# Design review: a minibinder against a bacterial GT2 protein

This site on a bacterial protein of the CAZy GT2 glycosyltransferase family poses a mixed chemical problem. Its helices expose aromatic and aliphatic side chains bordered by charged ones, so a binder has to cover a greasy surface while accommodating a polar rim. All structures and binding changes described here are computational predictions, not experimental observations.

Target sequence: MKYANDYSGYGNKVLYQMCNDQPLHNDIDIIVSKLWIIGRSYAASIERKAGKDFKIENAAEIIKKSNIDGYIASVKNIDRLDSSNIALSLNAHKEFTSILKGITGIEKRSLASKYLHFHMPKAFFIYDSIANKKIREKIRNKKSRFTITKNYDDEYEGFSLRCLYYRELFEKELGQLATPRRIDMELLGYGKF

Starting design: MSEDDEEDFRRAMQLLMNLAMEALQMVMDLDDSDDDDERRRRLMRVARIFLRLLYQLFESYNQ

Structure prediction before any mutation:
């Protein structure tokens, strides 16, 4: 079975290229650049609410000293998300969200999902409040099937489990495999270009 | 190239241009003091990174 087209435009192509070419977090200037462009592309800027003394270089230093590359590496062998491996994705997201909370004081679950997705596109469903609303609407009658463990970020865990189920329905109807990017496009209405 | 592709390219170009300009504006806002030399150097590198990505965007568009 073939994969459905998941091309999402030049902006996303640049972000995938950047994270593929410079995958590690050992260079402050690369980390600053990633935070800036990903934040601005998705209205998830890290500096919002950070106060007047916030410098993005300080955020980058914290990320450089963190285990972010370990979390990213922990999902490197995921070819497709499923019930057997989703815990790895959820843990990496939890850990990076915790790093971002240490920097900003708030739960940046949307930024965390997008940042990790561009590094490991097969391993992370892409969360924001719009996508979360849409997935709940598409599978409204199945809400009771998504018992979360609460060992991870509650919202991202619930969202990811719903995405696994929705993907199954979507692939049956489409007759093609769907990447996390394709699922996001369907949720946000970008399936027609 | 379709009109939708051309508009998408223009948005990506504008984003990268805006980010490079913001990094350079932050450089110009720094004092000439020695205390800011390292930060100025880093922000200049960030601007160069965005300009390099912009160049890569143009290469992909021309193919």

The 63-residue binder lays two helices across the site. Each round makes substitutions in the template, meaning the best binder so far.

Round 1. V46K replaces a helix 2 valine that rests against the target's Asp29, Val32 and Trp36. The predicted effect on binding is strongly unfavorable. The lysine forms a salt bridge with Asp29 but loses Trp36, and new contacts elsewhere do not compensate. A charge probably sits poorly where a compact hydrophobic group fitted.

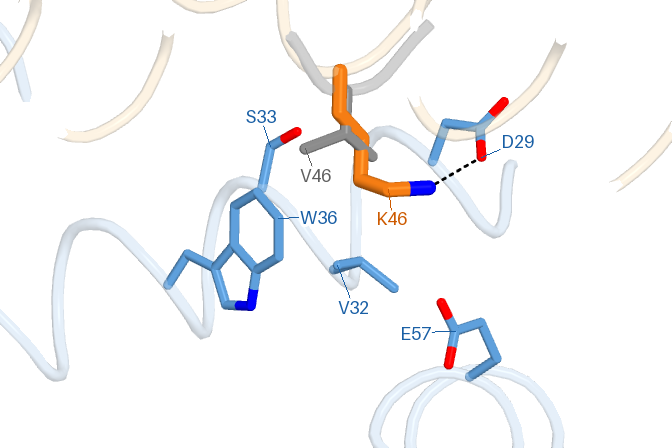
V46K beside target Asp29, Val32 and Trp36, with the old side chain in gray, the new one in orange and target residues in blue. Here and below, any dashes link polar atoms that lie close in one sampled model; a bond that most other predictions lack is treated as absent in the text.

Round 2. F50W enlarges a helix 2 ring that lies against target Ser33 and Trp36. Placed in the template, it shifts predicted binding unfavorably. Tryptophan keeps both partners, but the binder's Ala23 loses contact with Trp36, suggesting that the larger ring disturbs the neighboring fit.

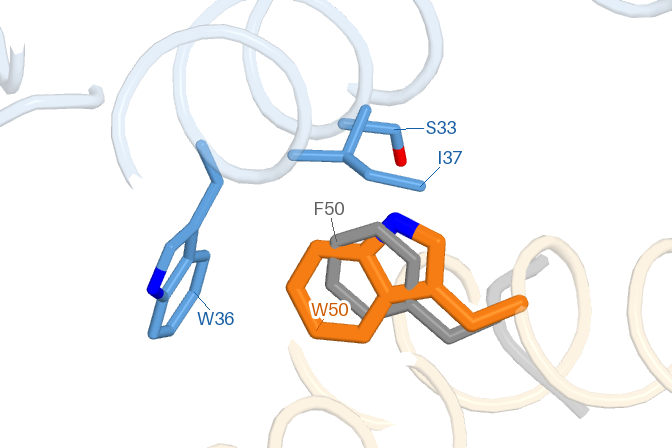
F50W with target Ser33, Trp36 and Ile37.

Round 3. D8Y replaces a helix 1 aspartate that touches target Gly9 and Tyr10 and hydrogen bonds to the Tyr10 backbone. With it, the binder is expected to bind less avidly. The tyrosine turns to target Tyr190, Gly191 and Lys192, while the binder's Ala12 loses Tyr10. Contacts with the target's C-terminal tail seem a poor trade for the original hold.

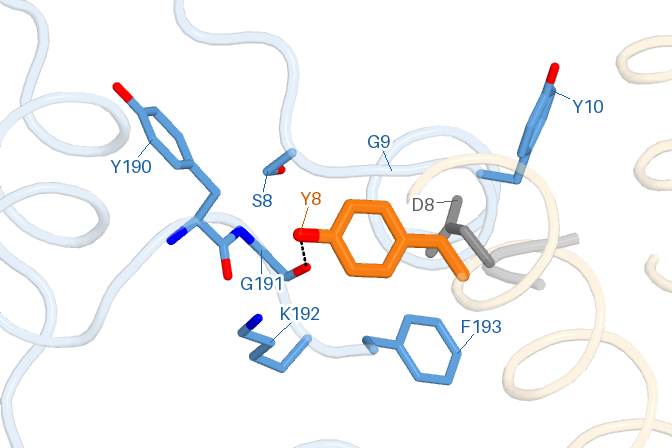
D8Y with target Gly9, Tyr10 and Tyr190 through Phe193.

Round 4. A23L adds bulk to a helix 1 alanine facing target Trp36. As far as modelled binding goes, it is highly detrimental. Leucine still meets Trp36, but contacts along helix 2 rearrange, and the binder's Phe50 loses target Ser33. There may be room here only for a small side chain.

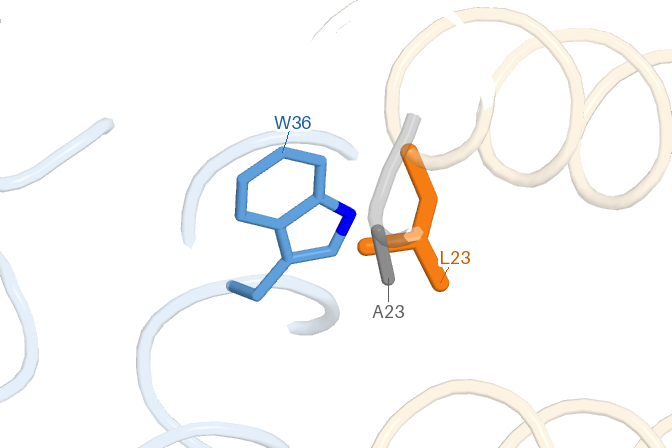
A23L with target Trp36.

Round 5. D8G+F9L+F50Y+L57A alters both helices. Binder Asp8, Phe9 and Leu57 all contact target Tyr10, Leu57 also reaches Val14, and binder Phe50 meets Ser33 and Trp36. The computed effect is strongly unfavorable for binding. The new Tyr50 hydrogen bonds to the Ser33 backbone and Leu9 retains Tyr10, but Gly8 gives up the backbone hydrogen bond and Ala57 loses Val14. Thinner packing around Tyr10 is a plausible cause, though no substitution is isolated.

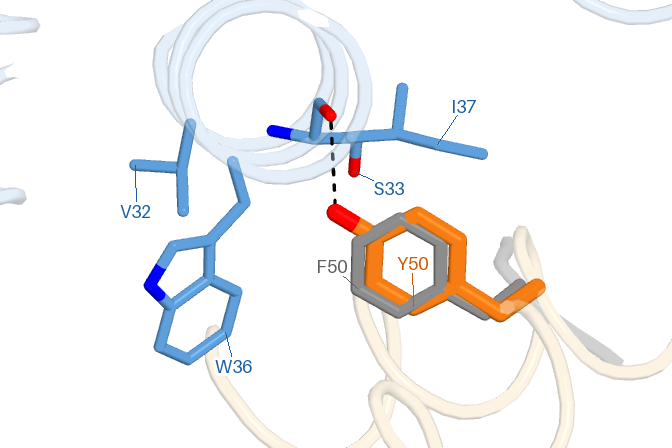
F50Y with target Val32, Ser33, Trp36 and Ile37.

Round 6. M1W+E22Q+R42F+L57M changes a terminal methionine that grazes target Tyr10, a glutamate paired with target Arg40, an arginine paired with target Asp29, and the leucine on Tyr10 and Val14. In the template, the set shifts predicted binding sharply for the worse. Binder Trp1 and Phe42 add packing and Met57 keeps the leucine's partners, but both salt bridges go, with Gln22 making only a hydrogen bond to Arg40. The lost charge pairs may outweigh the packing, although the individual effects cannot be separated.

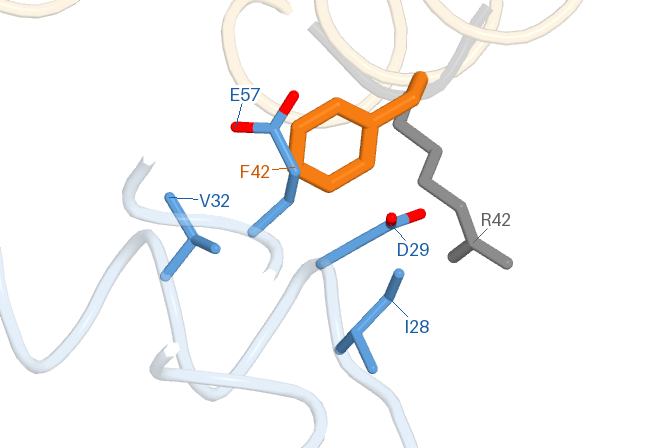
R42F with target Ile28, Asp29, Val32 and Glu57.

Round 7. A12V enlarges a helix 1 alanine lying against target Tyr10. With it, the binder is expected to bind about as before, and the template keeps alanine. Valine retains Tyr10 and adds target Gly11, so the extra bulk appears tolerated without being useful.

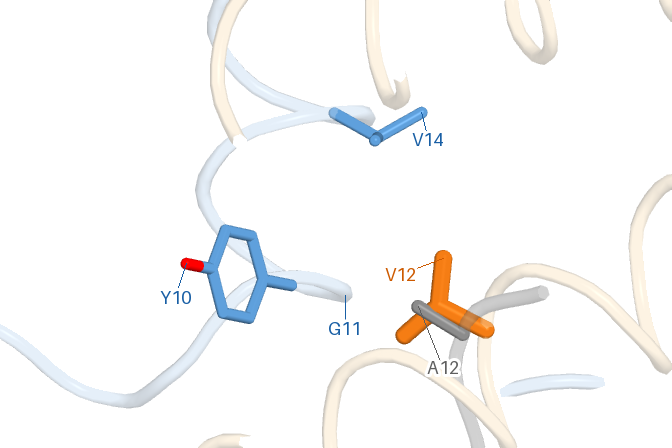
A12V with target Tyr10, Gly11 and Val14.

Round 8. F50P removes the helix 2 ring that contacts target Ser33 and Trp36. For predicted binding, it is highly detrimental. Proline only brushes target Ser33 and Ile37 and no longer reaches Trp36. Lacking a backbone amide hydrogen, it probably strains the helix as well.

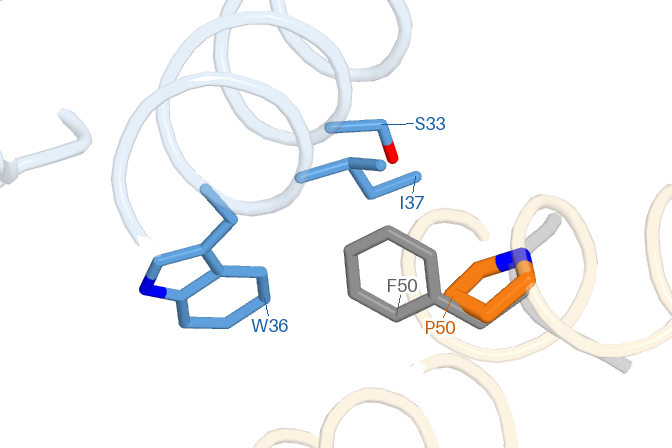
F50P with target Ser33, Trp36 and Ile37.

Round 9. L43N+L53W+L57Y+Y61W remodels helix 2, where Leu43 grazes target Glu57, Leu53 covers target Val14 and Met18, and Leu57 and Tyr61 meet target Tyr10. The predicted effect is strongly unfavorable for binding. No reliable bound arrangement emerges, so contacts cannot explain the result. Crowding by three larger aromatics is one possibility.

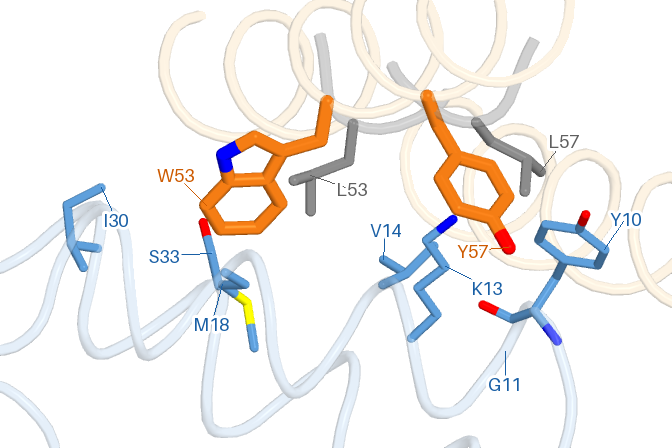
L57Y and L53W with target Tyr10, Val14, Met18 and their neighbors.

Round 10. M26V shortens a helix 1 methionine that leans on target Trp36. Placed in the template, it shifts predicted binding favorably and is carried forward. Valine scarcely reaches Trp36, while the binder's Glu22 gains a hydrogen bond to that residue. Less bulk may let the neighboring side chains settle better around the indole.

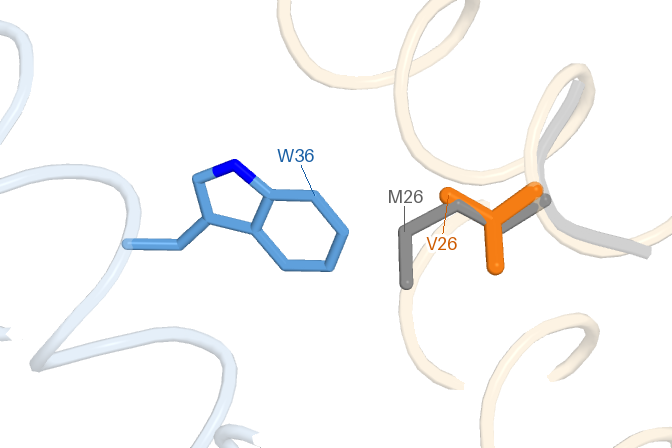
M26V with target Trp36.

Round 11. R45E reverses the charge of a helix 2 arginine that forms salt bridges with target Asp27 and Asp29 in the new template. With it, the binder is expected to bind far less avidly. The variant cannot be placed reliably on the target, but repulsion between the glutamate and these aspartates is a likely cause.

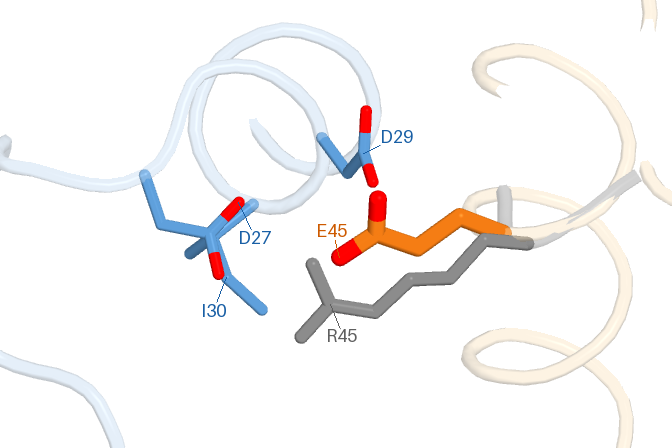
R45E laid onto the template's pose, with target Asp27, Asp29 and Ile30.

Round 12. Q56K adds a charge to helix 2, where glutamine only skims target Gln17. As far as computed binding goes, it is about neutral, and it is not retained. Lysine pairs with target Asp21, but the binder's Arg42 loses its salt bridge to target Asp29. The gain and loss may cancel.

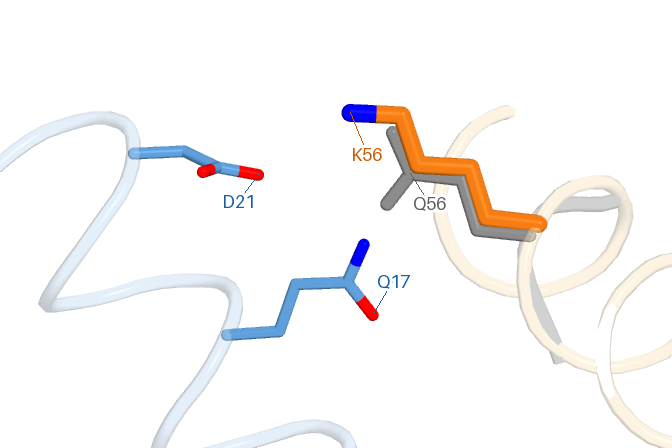
Q56K with target Gln17 and Asp21.

Round 13. L15M+N18D+E22K+L43Y spans both helices. Binder Leu15 touches target Arg40, Asn18 has no steady partner, Glu22 bonds to target Trp36 and Arg40, and Leu43 grazes target Trp36 and Glu57. The predicted effect is favorable for binding, and all four enter the template. Met15 contacts target Ile37 and Arg40, Asp18 takes over the Arg40 salt bridge, and Lys22 pairs with target Glu47 while lying against Trp36. Tyr43 settles against target Val32 and Trp36 and hydrogen bonds to Glu57. Wider charge pairing and fuller packing could both contribute, and no single substitution can claim the gain.

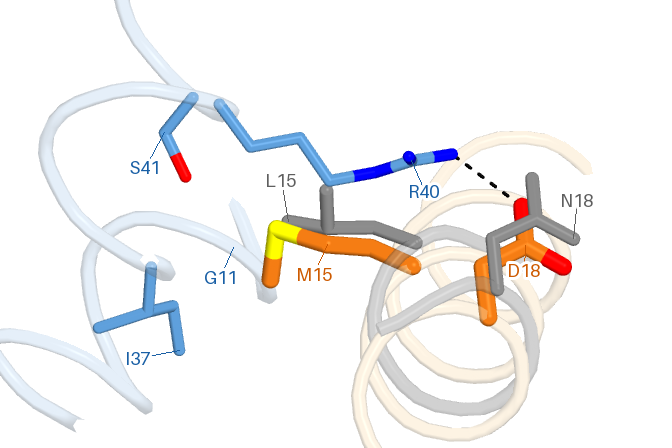
L15M and N18D with target Gly11, Ile37, Arg40 and Ser41.

Round 14. Y43F removes the hydroxyl from the new tyrosine, which contacts target Val32 and Trp36 and hydrogen bonds to Glu57. In the template, it shifts predicted binding steeply downward, leaving no dependable model of the complex. The hydroxyl's bond to Glu57 probably matters in this setting. Earlier templates dock with leucine here, however, so that bond is not a universal requirement.

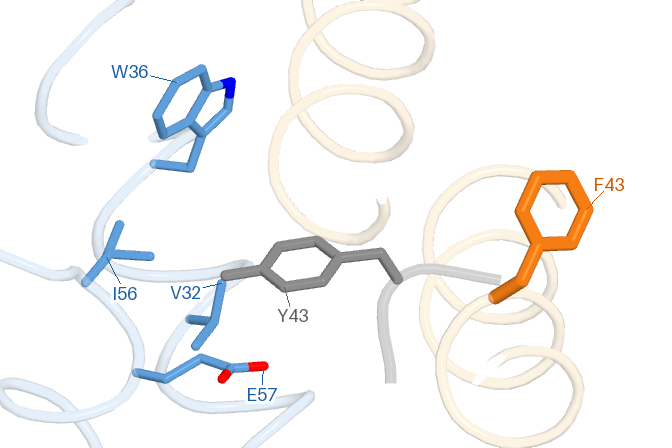
Y43F with target Val32, Trp36, Ile56 and Glu57.

Round 15. D8M+F9Y+M15D+Y43F combines the same hydroxyl removal with changes to binder Asp8 and Phe9, both on target Tyr10, and binder Met15, on target Ile37 and Arg40. With these, the binder is expected to bind much less avidly, and its placement is again uncertain. Y43F alone could account for this, so little can be learned about the other three.

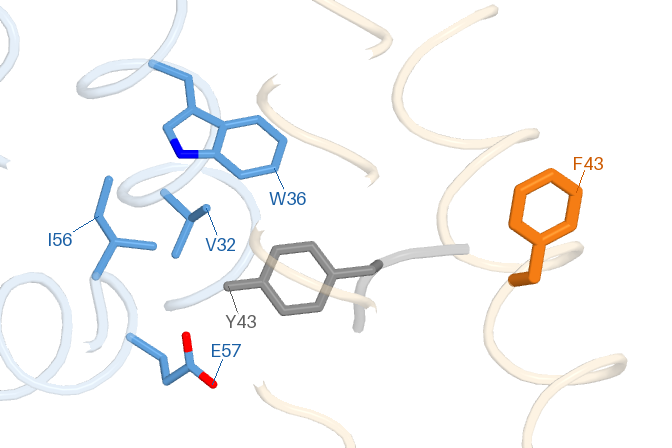
Y43F in the variant laid onto the template's pose, with target Val32, Trp36, Ile56 and Glu57.

The best design is the template from round 13, carrying L15M+N18D+E22K+M26V+L43Y. It is predicted to bind better than the starting design, and its interface is modelled with confidence.

Final design: MSEDDEEDFRRAMQMLMDLAMKALQVVMDLDDSDDDDERRRRYMRVARIFLRLLYQLFESYNQ

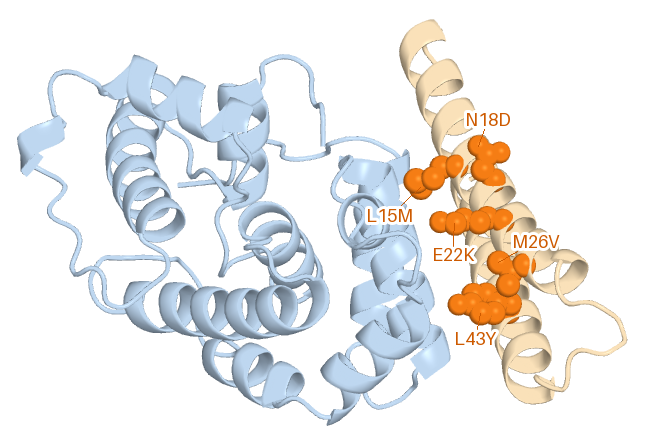
The final complex, with the target in pale blue, the binder in pale orange and side chains that differ from the start as orange spheres.

The predictions favor a closely fitted hydrophobic face around the target's Trp36 and Tyr10. Near Trp36, the binder does best with small Ala23, compact Val26 and Val46, phenylalanine at 50, and tyrosine rather than phenylalanine at 43. Near Tyr10, it keeps Asp8 for the backbone hydrogen bond, supported by Phe9, Leu57, Tyr61 and alanine or valine at 12, while Leu16 and Leu53 cover target Val14.

At the rim, the predictions favor complementary charges: binder Arg45 and Arg42 against the target's Asp27 and Asp29 patch, and binder Asp18 and Lys22, tested only within a set, against target Arg40 and Glu47. They argue against extra bulk at binder positions 23 and 50, proline at 50, lysine at 46 and an acid at 45, and against trading an established polar bond for added packing alone.